# Designing a minibinder against a hemerythrin-like protein

The target is a hemerythrin-like domain-containing protein from Cyclobacteriaceae.

Target sequence: MDVFEILTELDRREEQIEIKLKKIIEANLNPFPGDRIHKAKLLLKLIYEFKKHIQADEFILAGMKLRDLEIEGLMILPESK

Starting binder sequence: SSAGLSRRERIELYKSFLEELYTAVSQKIEELKRDYPEFAGDPAYRALMREYYDNLEWSGEKIRALEELLQ

Here is the predicted structure of the unmutated complex.
Amino acid sequence: MDVFEILTELDRREEQIEIKLKKIIEANLNPFPGDRIHKAKLLLKLIYEFKKHIQADEFILAGMKLRDLEIEGLMILPESK
Amino acid sequence: SSAGLSRRERIELYKSFLEELYTAVSQKIEELKRDYPEFAGDPAYRALMREYYDNLEWSGEKIRALEELLQ
């Protein structure tokens, strides 16, 4: 199984999400953007879980997390870009 | 990316990953049906099978979408 490209893309997206999450929290917006913060944390959790399943050689569980990521809006390879 | 892979190559690699996933999930479903027929009515078993079938539907749909990009 060649997951290197997927892991590389997820590392890039993880960094982008972390930067955006930090900026949203630091902006101290009113009303508090709880939904945006929750979504960012959920995406980070799903990325982490995907990596853990890959590390544990749990291919099917990793694939289920990949679907969860897409449902939440994180597409590994945008079809139209 | 600066990794030296073209967009087409990245699409083909992702499609290949999804094809492997589709096959693995299909095989797991058949294995469970063969080895544990007595659990067919069990709620936890049925929930797991629904998750597997949902993954097949998603991965199959994704594979077809990537094929269209390669045409």

All structures and outcomes here are computed predictions, so real binding may differ.

## 1. E51D

The first variant shortens Glu51, a residue in the binder's second helix that rests against target Met64. Predicted binding is essentially unchanged, and the starting design remains the incumbent. Aspartate keeps both the charge and the Met64 contact, so the extra methylene appears to matter little.

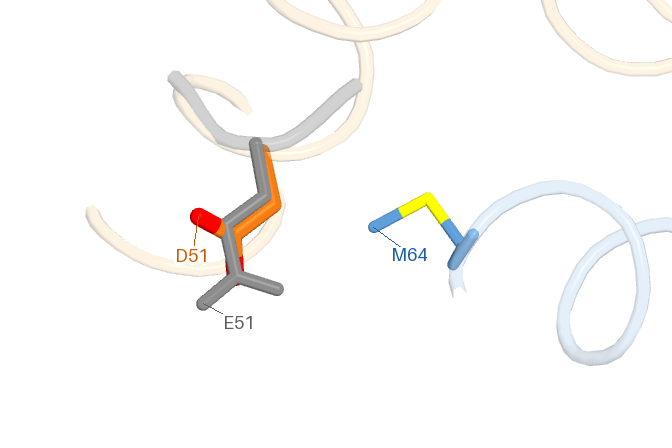
E51D beside target Met64, with the old side chain in gray, the new one in orange and the target residue in blue. Here and below, any dashes link polar atoms that lie close in one sampled model; the text counts only contacts that most of the models share.

## 2. I11M and F17I

Both mutations lie in the binder's first helix, where Ile11 touches target Leu77 and Phe17 sits among target Met1, Val3, Ile6, Phe59 and Leu66. The variant is a far poorer predicted binder and is dropped. It cannot be placed reliably on the target, so its contacts are unknown. Isoleucine may fail to fill the ring's hydrophobic site, although I11M could share the blame.

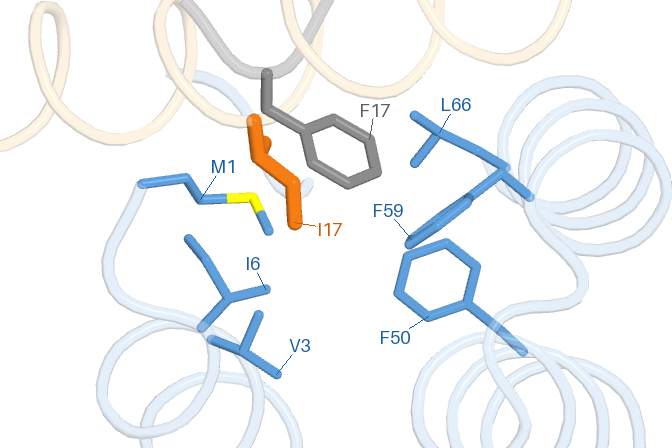
F17I with target Met1, Val3, Ile6, Phe50, Phe59 and Leu66.

## 3. S2P and L66A

Neither Ser2, in the binder's N-terminal loop, nor Leu66, in its second helix, touches the target consistently. Together the mutations are predicted to stabilize the complex, and this variant becomes the incumbent. Pro2 still has no regular partner, Ala66 grazes target Leu77, and binder Leu69 now meets target Ser80. The smaller alanine may let the helix settle against this target loop, but neither mutation is tested alone.

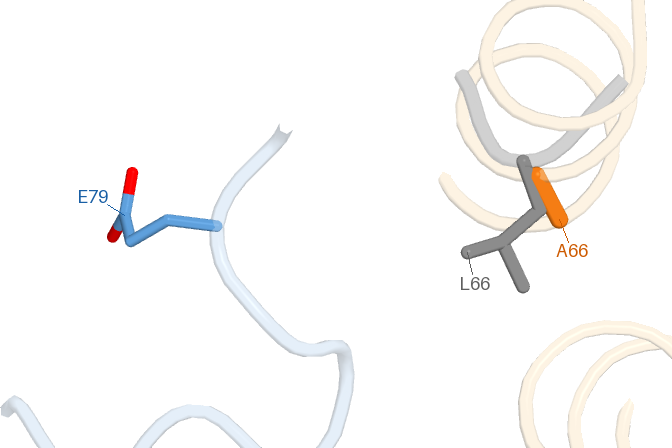
L66A with target Glu79.

## 4. L5M and D54E

Binder Leu5, in the loop, lies against target Glu5, while Asp54 in helix 2 only just reaches target Arg67. Predicted binding is weaker with this pair, so the incumbent stays. Met5 keeps the Glu5 contact and Glu54 forms a salt bridge with Arg67. These seemingly favorable contacts do not explain the loss.

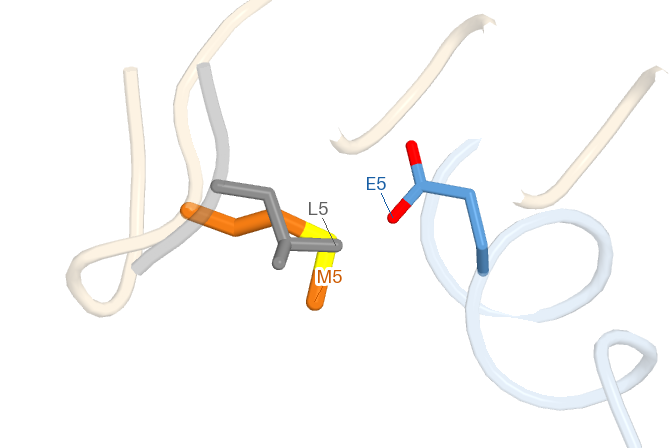
L5M with target Glu5.

## 5. E20D

This mutation shortens Glu20 in binder helix 1, which contacts target Met1 and Phe59. The variant is neither a better nor a poorer predicted binder and is not kept. Asp20 holds Phe59 but loses Met1. Binder Arg7 and Phe17 gain packing against target Pro78 and Phe50, respectively, which may compensate.

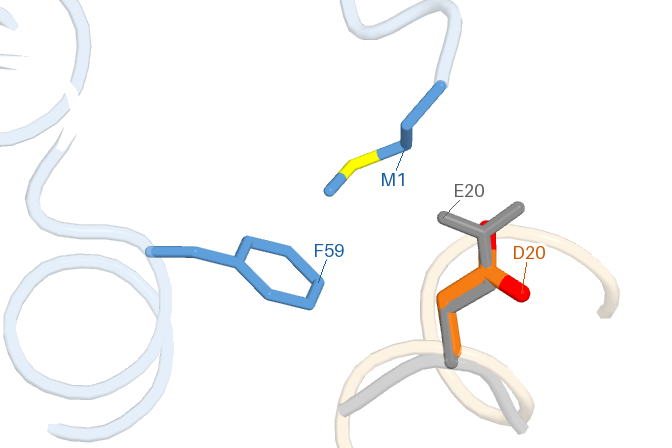
E20D with target Met1 and Phe59.

## 6. Y14E

Glutamate replaces Tyr14 in binder helix 1, whose ring nestles among target Ile6, Leu66, Ile76 and Leu77. The mutation is predicted to destabilize the complex and is discarded. Glu14 touches target Glu5, Leu77 and Pro78, and several other contacts with that loop rearrange. The likely costs are lost hydrophobic packing and a negative charge placed close to Glu5.

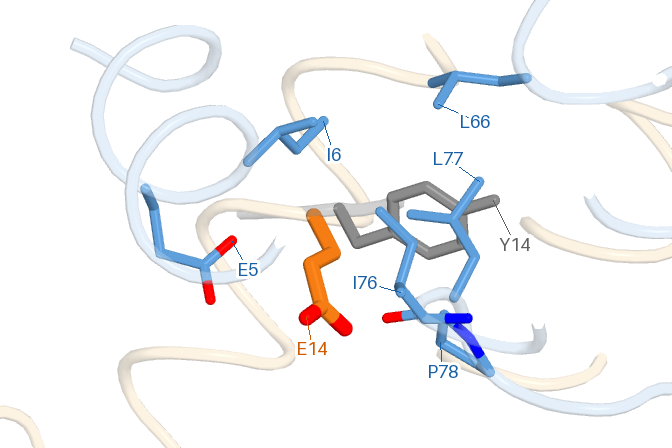
Y14E with target Glu5, Ile6, Leu66, Ile76, Leu77 and Pro78.

## 7. L18F

Leu18 in binder helix 1 has no consistent contact with the target. With phenylalanine there, predicted binding is stronger, and the variant takes over as incumbent. Phe18 reaches target Leu66, Ile76 and Leu77, suggesting that the larger ring fills hydrophobic space that leucine leaves open. Among other shifts, binder Tyr14 trades target Leu66 for Glu5, and target Leu77 meets binder Lys62 in place of Ile11.

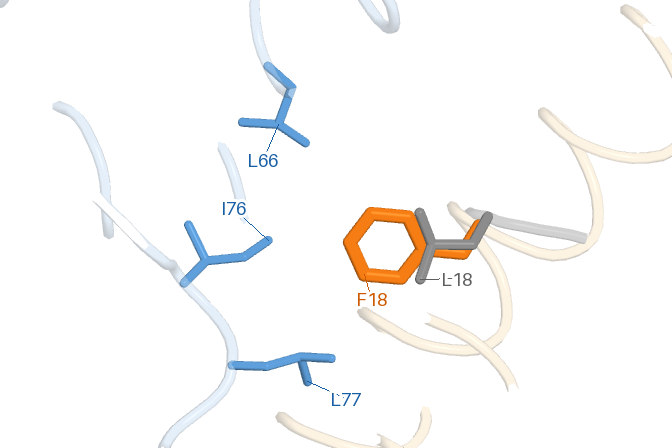
L18F with target Leu66, Ile76 and Leu77.

## 8. L5Y and W58H

Binder Leu5 touches target Glu5. Trp58, in helix 2, lies across target Leu66, Arg67 and Glu70 and hydrogen-bonds to Glu70. Mutating both makes predicted binding much weaker, and the incumbent stands. Tyr5 only brushes Glu5. His58 keeps the hydrogen bond but packs against Arg67 alone, and binder Phe18 loses target Leu77. Losing the broad indole surface is a plausible cause, though this variant does not isolate it.

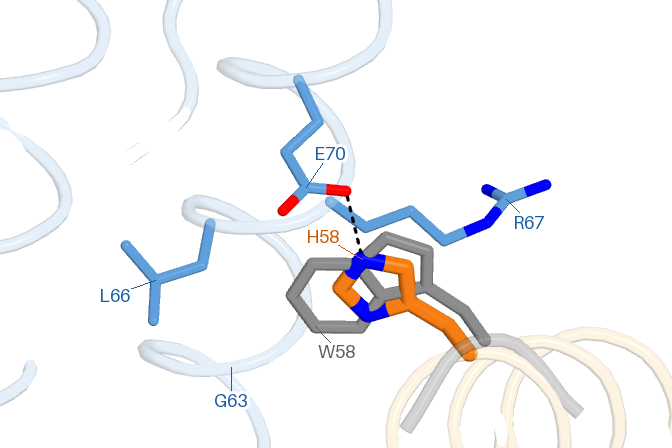
W58H with target Gly63, Leu66, Arg67 and Glu70.

## 9. W58D

Here binder Trp58, which covers target Leu66, Arg67 and Glu70, is mutated alone. The result is a far poorer predicted binder and is set aside. Asp58 still touches Arg67 but loses the hydrogen bond and brings a like charge near Glu70, while binder Phe18 loses target Ile76. Repulsion probably contributes, but the feature shared with histidine is the loss of tryptophan's packing.

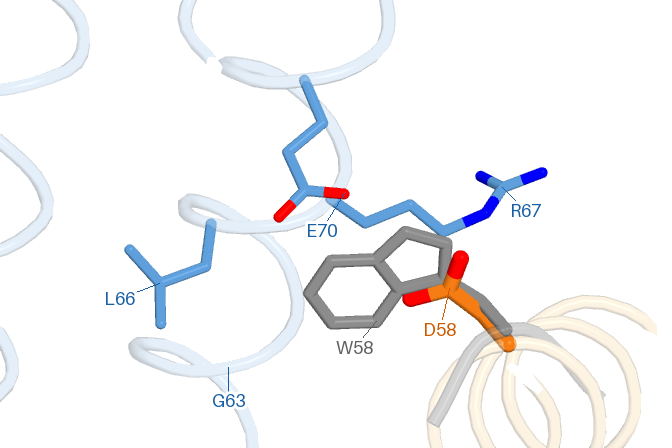
W58D with target Gly63, Leu66, Arg67 and Glu70.

## 10. N55L

Leucine replaces Asn55, a polar residue in binder helix 2 that leans on target Met64. This variant is a better predicted binder and becomes the incumbent. Leu55 keeps Met64 and adds target Arg67. A nonpolar side chain probably suits both the methionine and the aliphatic stem of the arginine, and it costs less to remove from water than an amide.

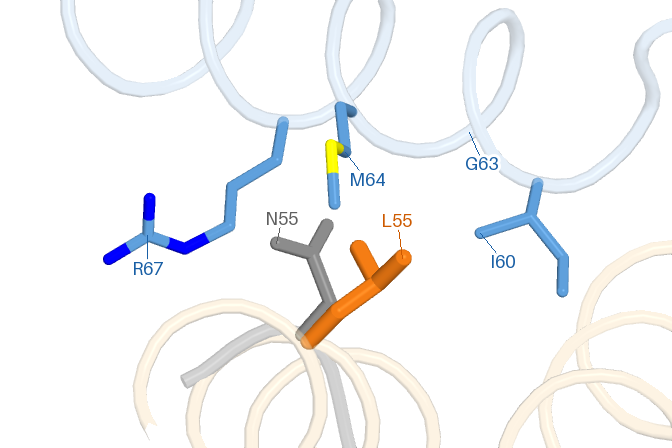
N55L with target Ile60, Gly63, Met64 and Arg67.

## 11. E51D

E51D recurs on the current incumbent, where binder Glu51 only skims target Met64. Predicted binding again stays about level, and the mutation is not carried forward. Asp51 touches Met64 just as lightly, consistent with a position at the rim of the interface.

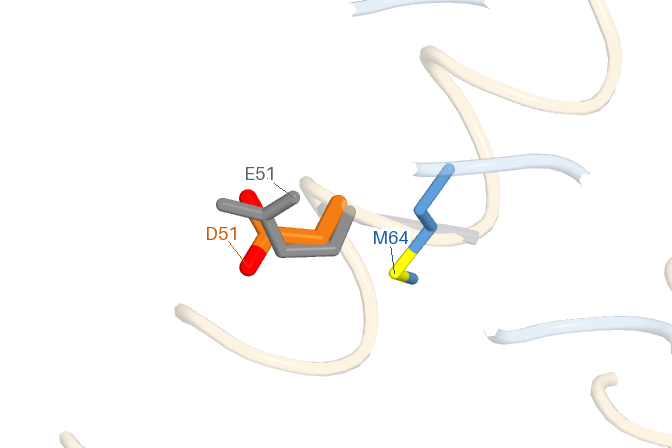
E51D with target Met64.

## 12. L5Y and L21V

Binder Leu5 contacts target Glu5, and Leu21 in helix 1 sits over target Phe59 and Gly63. The pair is predicted neither to stabilize nor to destabilize the complex, so the incumbent remains. Tyr5 grazes target Asp2 and Glu5, and Val21 keeps only Gly63. Binder Phe17 and Trp58 lose some packing, perhaps offset by gains such as binder Leu55 reaching target Ile60. Tolerance of L5Y here also points toward W58H as the cause of the loss in variant 8.

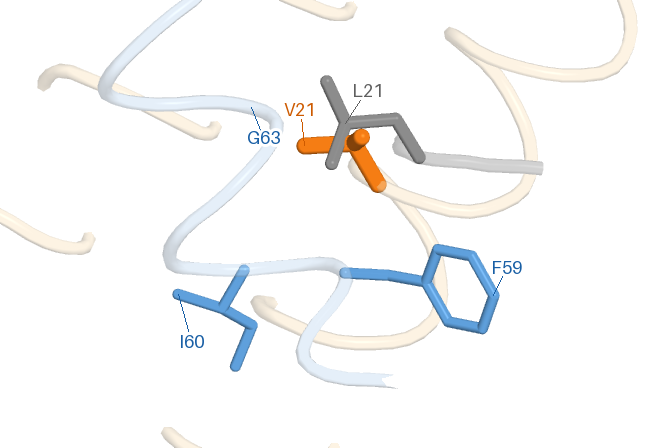
L21V with target Phe59, Ile60 and Gly63.

## 13. K62W

Lys62 in binder helix 2 forms a salt bridge with target Glu70 and also touches Leu77. Predicted binding is weaker with tryptophan, and lysine is retained. Trp62 hydrogen-bonds to Glu70 and contacts target Ile76 and Leu77, but binder Tyr14, Phe18 and Ala66 each lose a contact with that pair. The bulky ring gives up the charge pairing and seems to displace its neighbors.

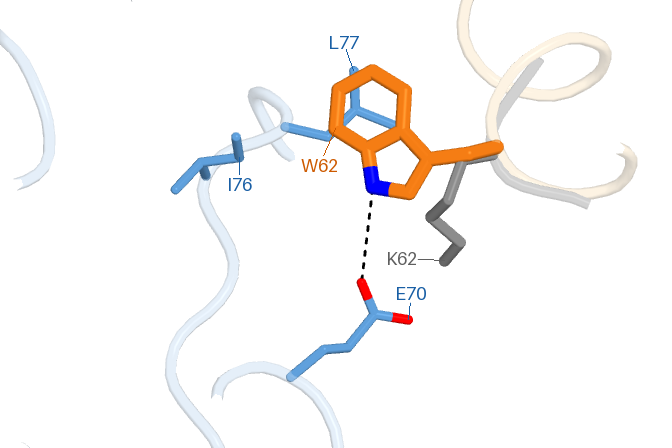
K62W with target Glu70, Ile76 and Leu77.

## 14. Y14F

This mutation removes the hydroxyl from binder Tyr14, which now contacts target Glu5, Ile6, Ile76 and Leu77. The variant is a comparable predicted binder and is not adopted. Phe14 keeps those partners and adds target Glu9. Taken with Y14E, this suggests that the ring matters more than the hydroxyl.

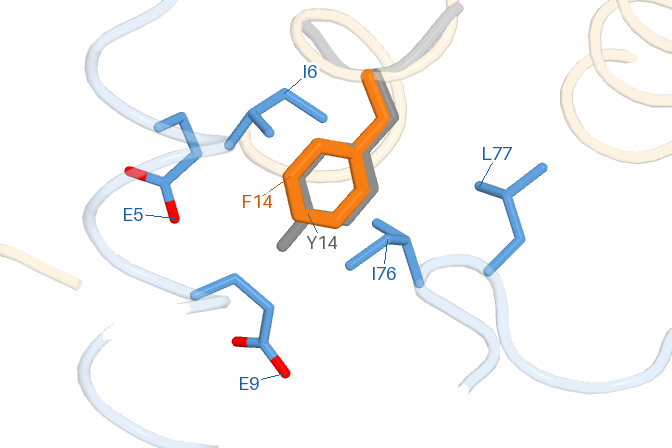
Y14F with target Glu5, Ile6, Glu9, Ile76 and Leu77.

## 15. R7Y

Tyrosine replaces Arg7, which begins binder helix 1 and lightly touches target Pro78. Predicted binding hardly moves, leaving the incumbent in place. Binder Tyr7 and Ile11 both rest against Pro78, but extra packing at this edge apparently adds little.

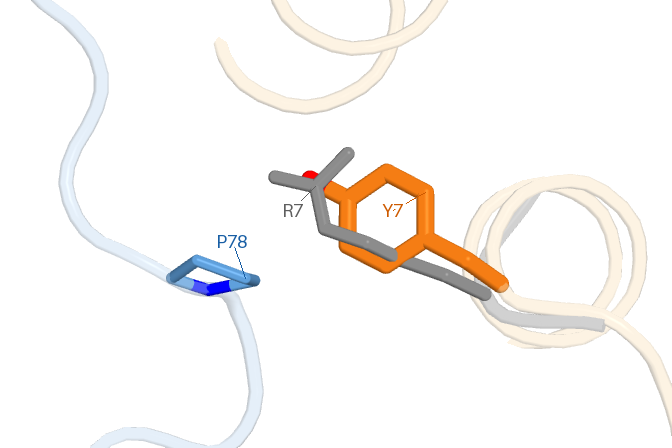
R7Y with target Pro78.

## 16. V25T

Val25 in binder helix 1, which contacts target Ile60, becomes the similarly shaped but more polar threonine. The complex is predicted to be about as stable, and valine stays. Thr25 only grazes Ile60, a change perhaps tolerated because binder Ala24, Lys28 and Tyr52 also cover that residue.

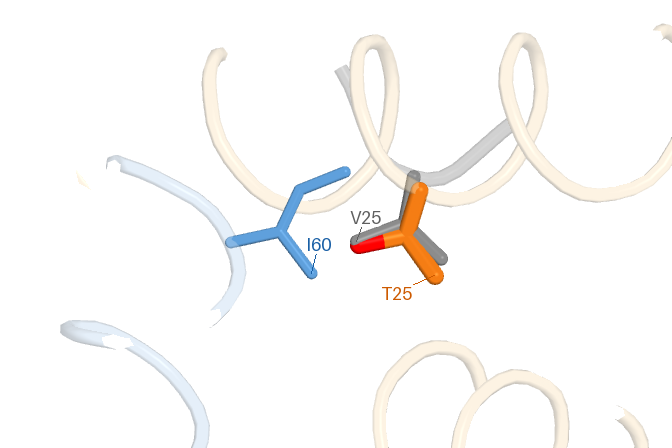
V25T with target Ile60.

## 17. S6T

Ser6, in the binder's loop, has no regular partner on the target. Threonine leaves predicted binding much the same and is not kept. It finds no partner either, so its added methyl group probably has nothing to act on.

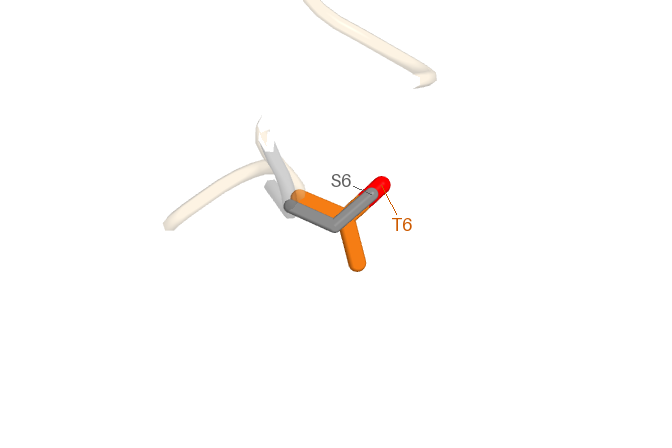
S6T, with no target residue near enough to show.

## 18. D35E

This mutation lengthens Asp35, which sits in binder helix 1 without a lasting target contact. Predicted binding is no stronger or weaker to speak of, and the incumbent holds. Glu35 carries the same charge and also stays off the interface, which likely explains the result.

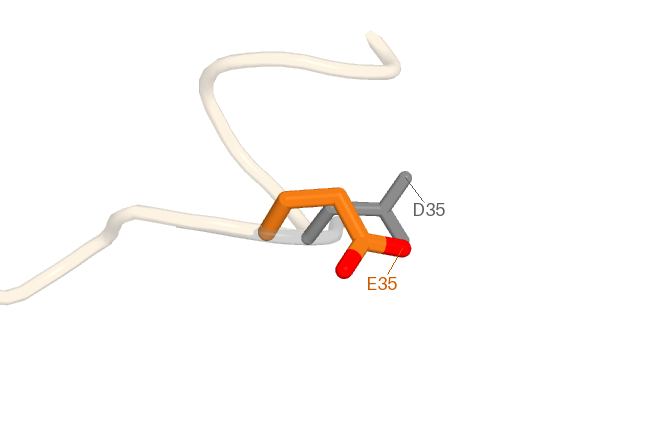
D35E, with no target residue near enough to show.

## 19. A24D and Y52K

Ala24 in binder helix 1 fits against target Phe59 and Ile60, while Tyr52 in helix 2 covers target Ile60 and Met64. The two mutations are predicted to destabilize the complex severely and are rejected. No dependable binding arrangement emerges. Burying charges against this hydrophobic patch is probably costly, but either mutation or both could be responsible.

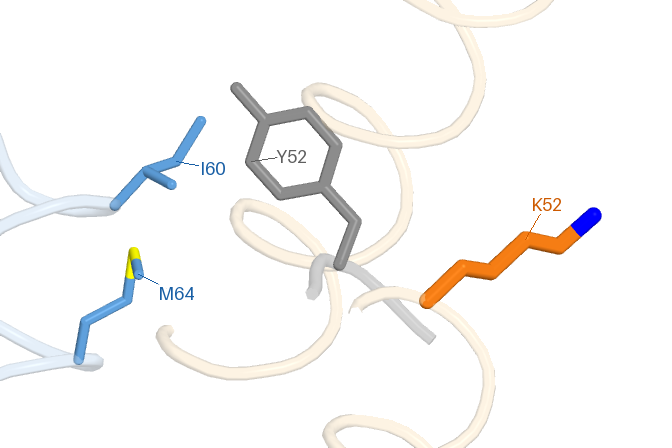
Y52K with target Ile60 and Met64.

## The final design

The best design overall is variant 10, which carries S2P, L18F, N55L and L66A. It is a far better predicted binder than the starting design, and its interface is modelled with confidence.

Final binder sequence: SPAGLSRRERIELYKSFFEELYTAVSQKIEELKRDYPEFAGDPAYRALMREYYDLLEWSGEKIRAAEELLQ

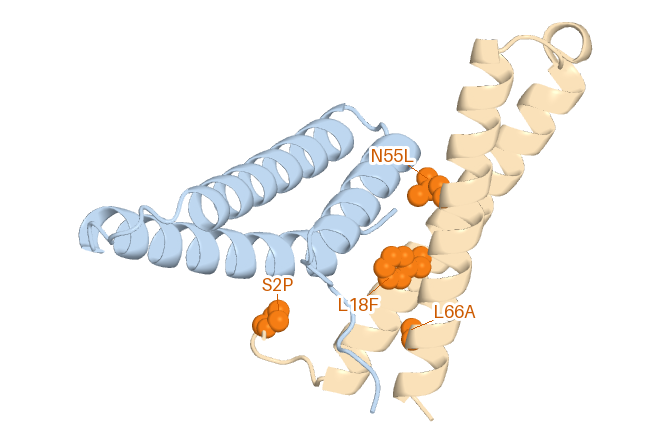
The final complex, with the target in pale blue, the binder in pale orange and the side chains that differ from the start as orange spheres.

## What the target wants from a binder

The predictions favor an aromatic core around target Leu66. Binder Phe17 fills the site lined by target Met1, Val3, Ile6, Phe50, Phe59 and Leu66, though it is never mutated alone. Binder position 14 accepts tyrosine or phenylalanine against target Ile6, Ile76 and Leu77, and position 18 does better with phenylalanine than with leucine.

On binder helix 2, the favored residues are tryptophan at 58, for broad packing and a hydrogen bond to target Glu70, lysine at 62, for a salt bridge to the same glutamate, and leucine at 55, against target Met64 and Arg67. Binder Ala24 and Tyr52 provide an uncharged surface around target Ile60. Binder Pro2 and Ala66 are supported only as a pair.

The predictions argue against acidic residues at binder positions 14 and 58, which face target glutamates, and against shrinking Trp58, putting a bulky ring at 62, or charging positions 24 and 52 together. Conservative mutations at binder positions 6, 20, 25, 35 and 51 make little difference to predicted binding.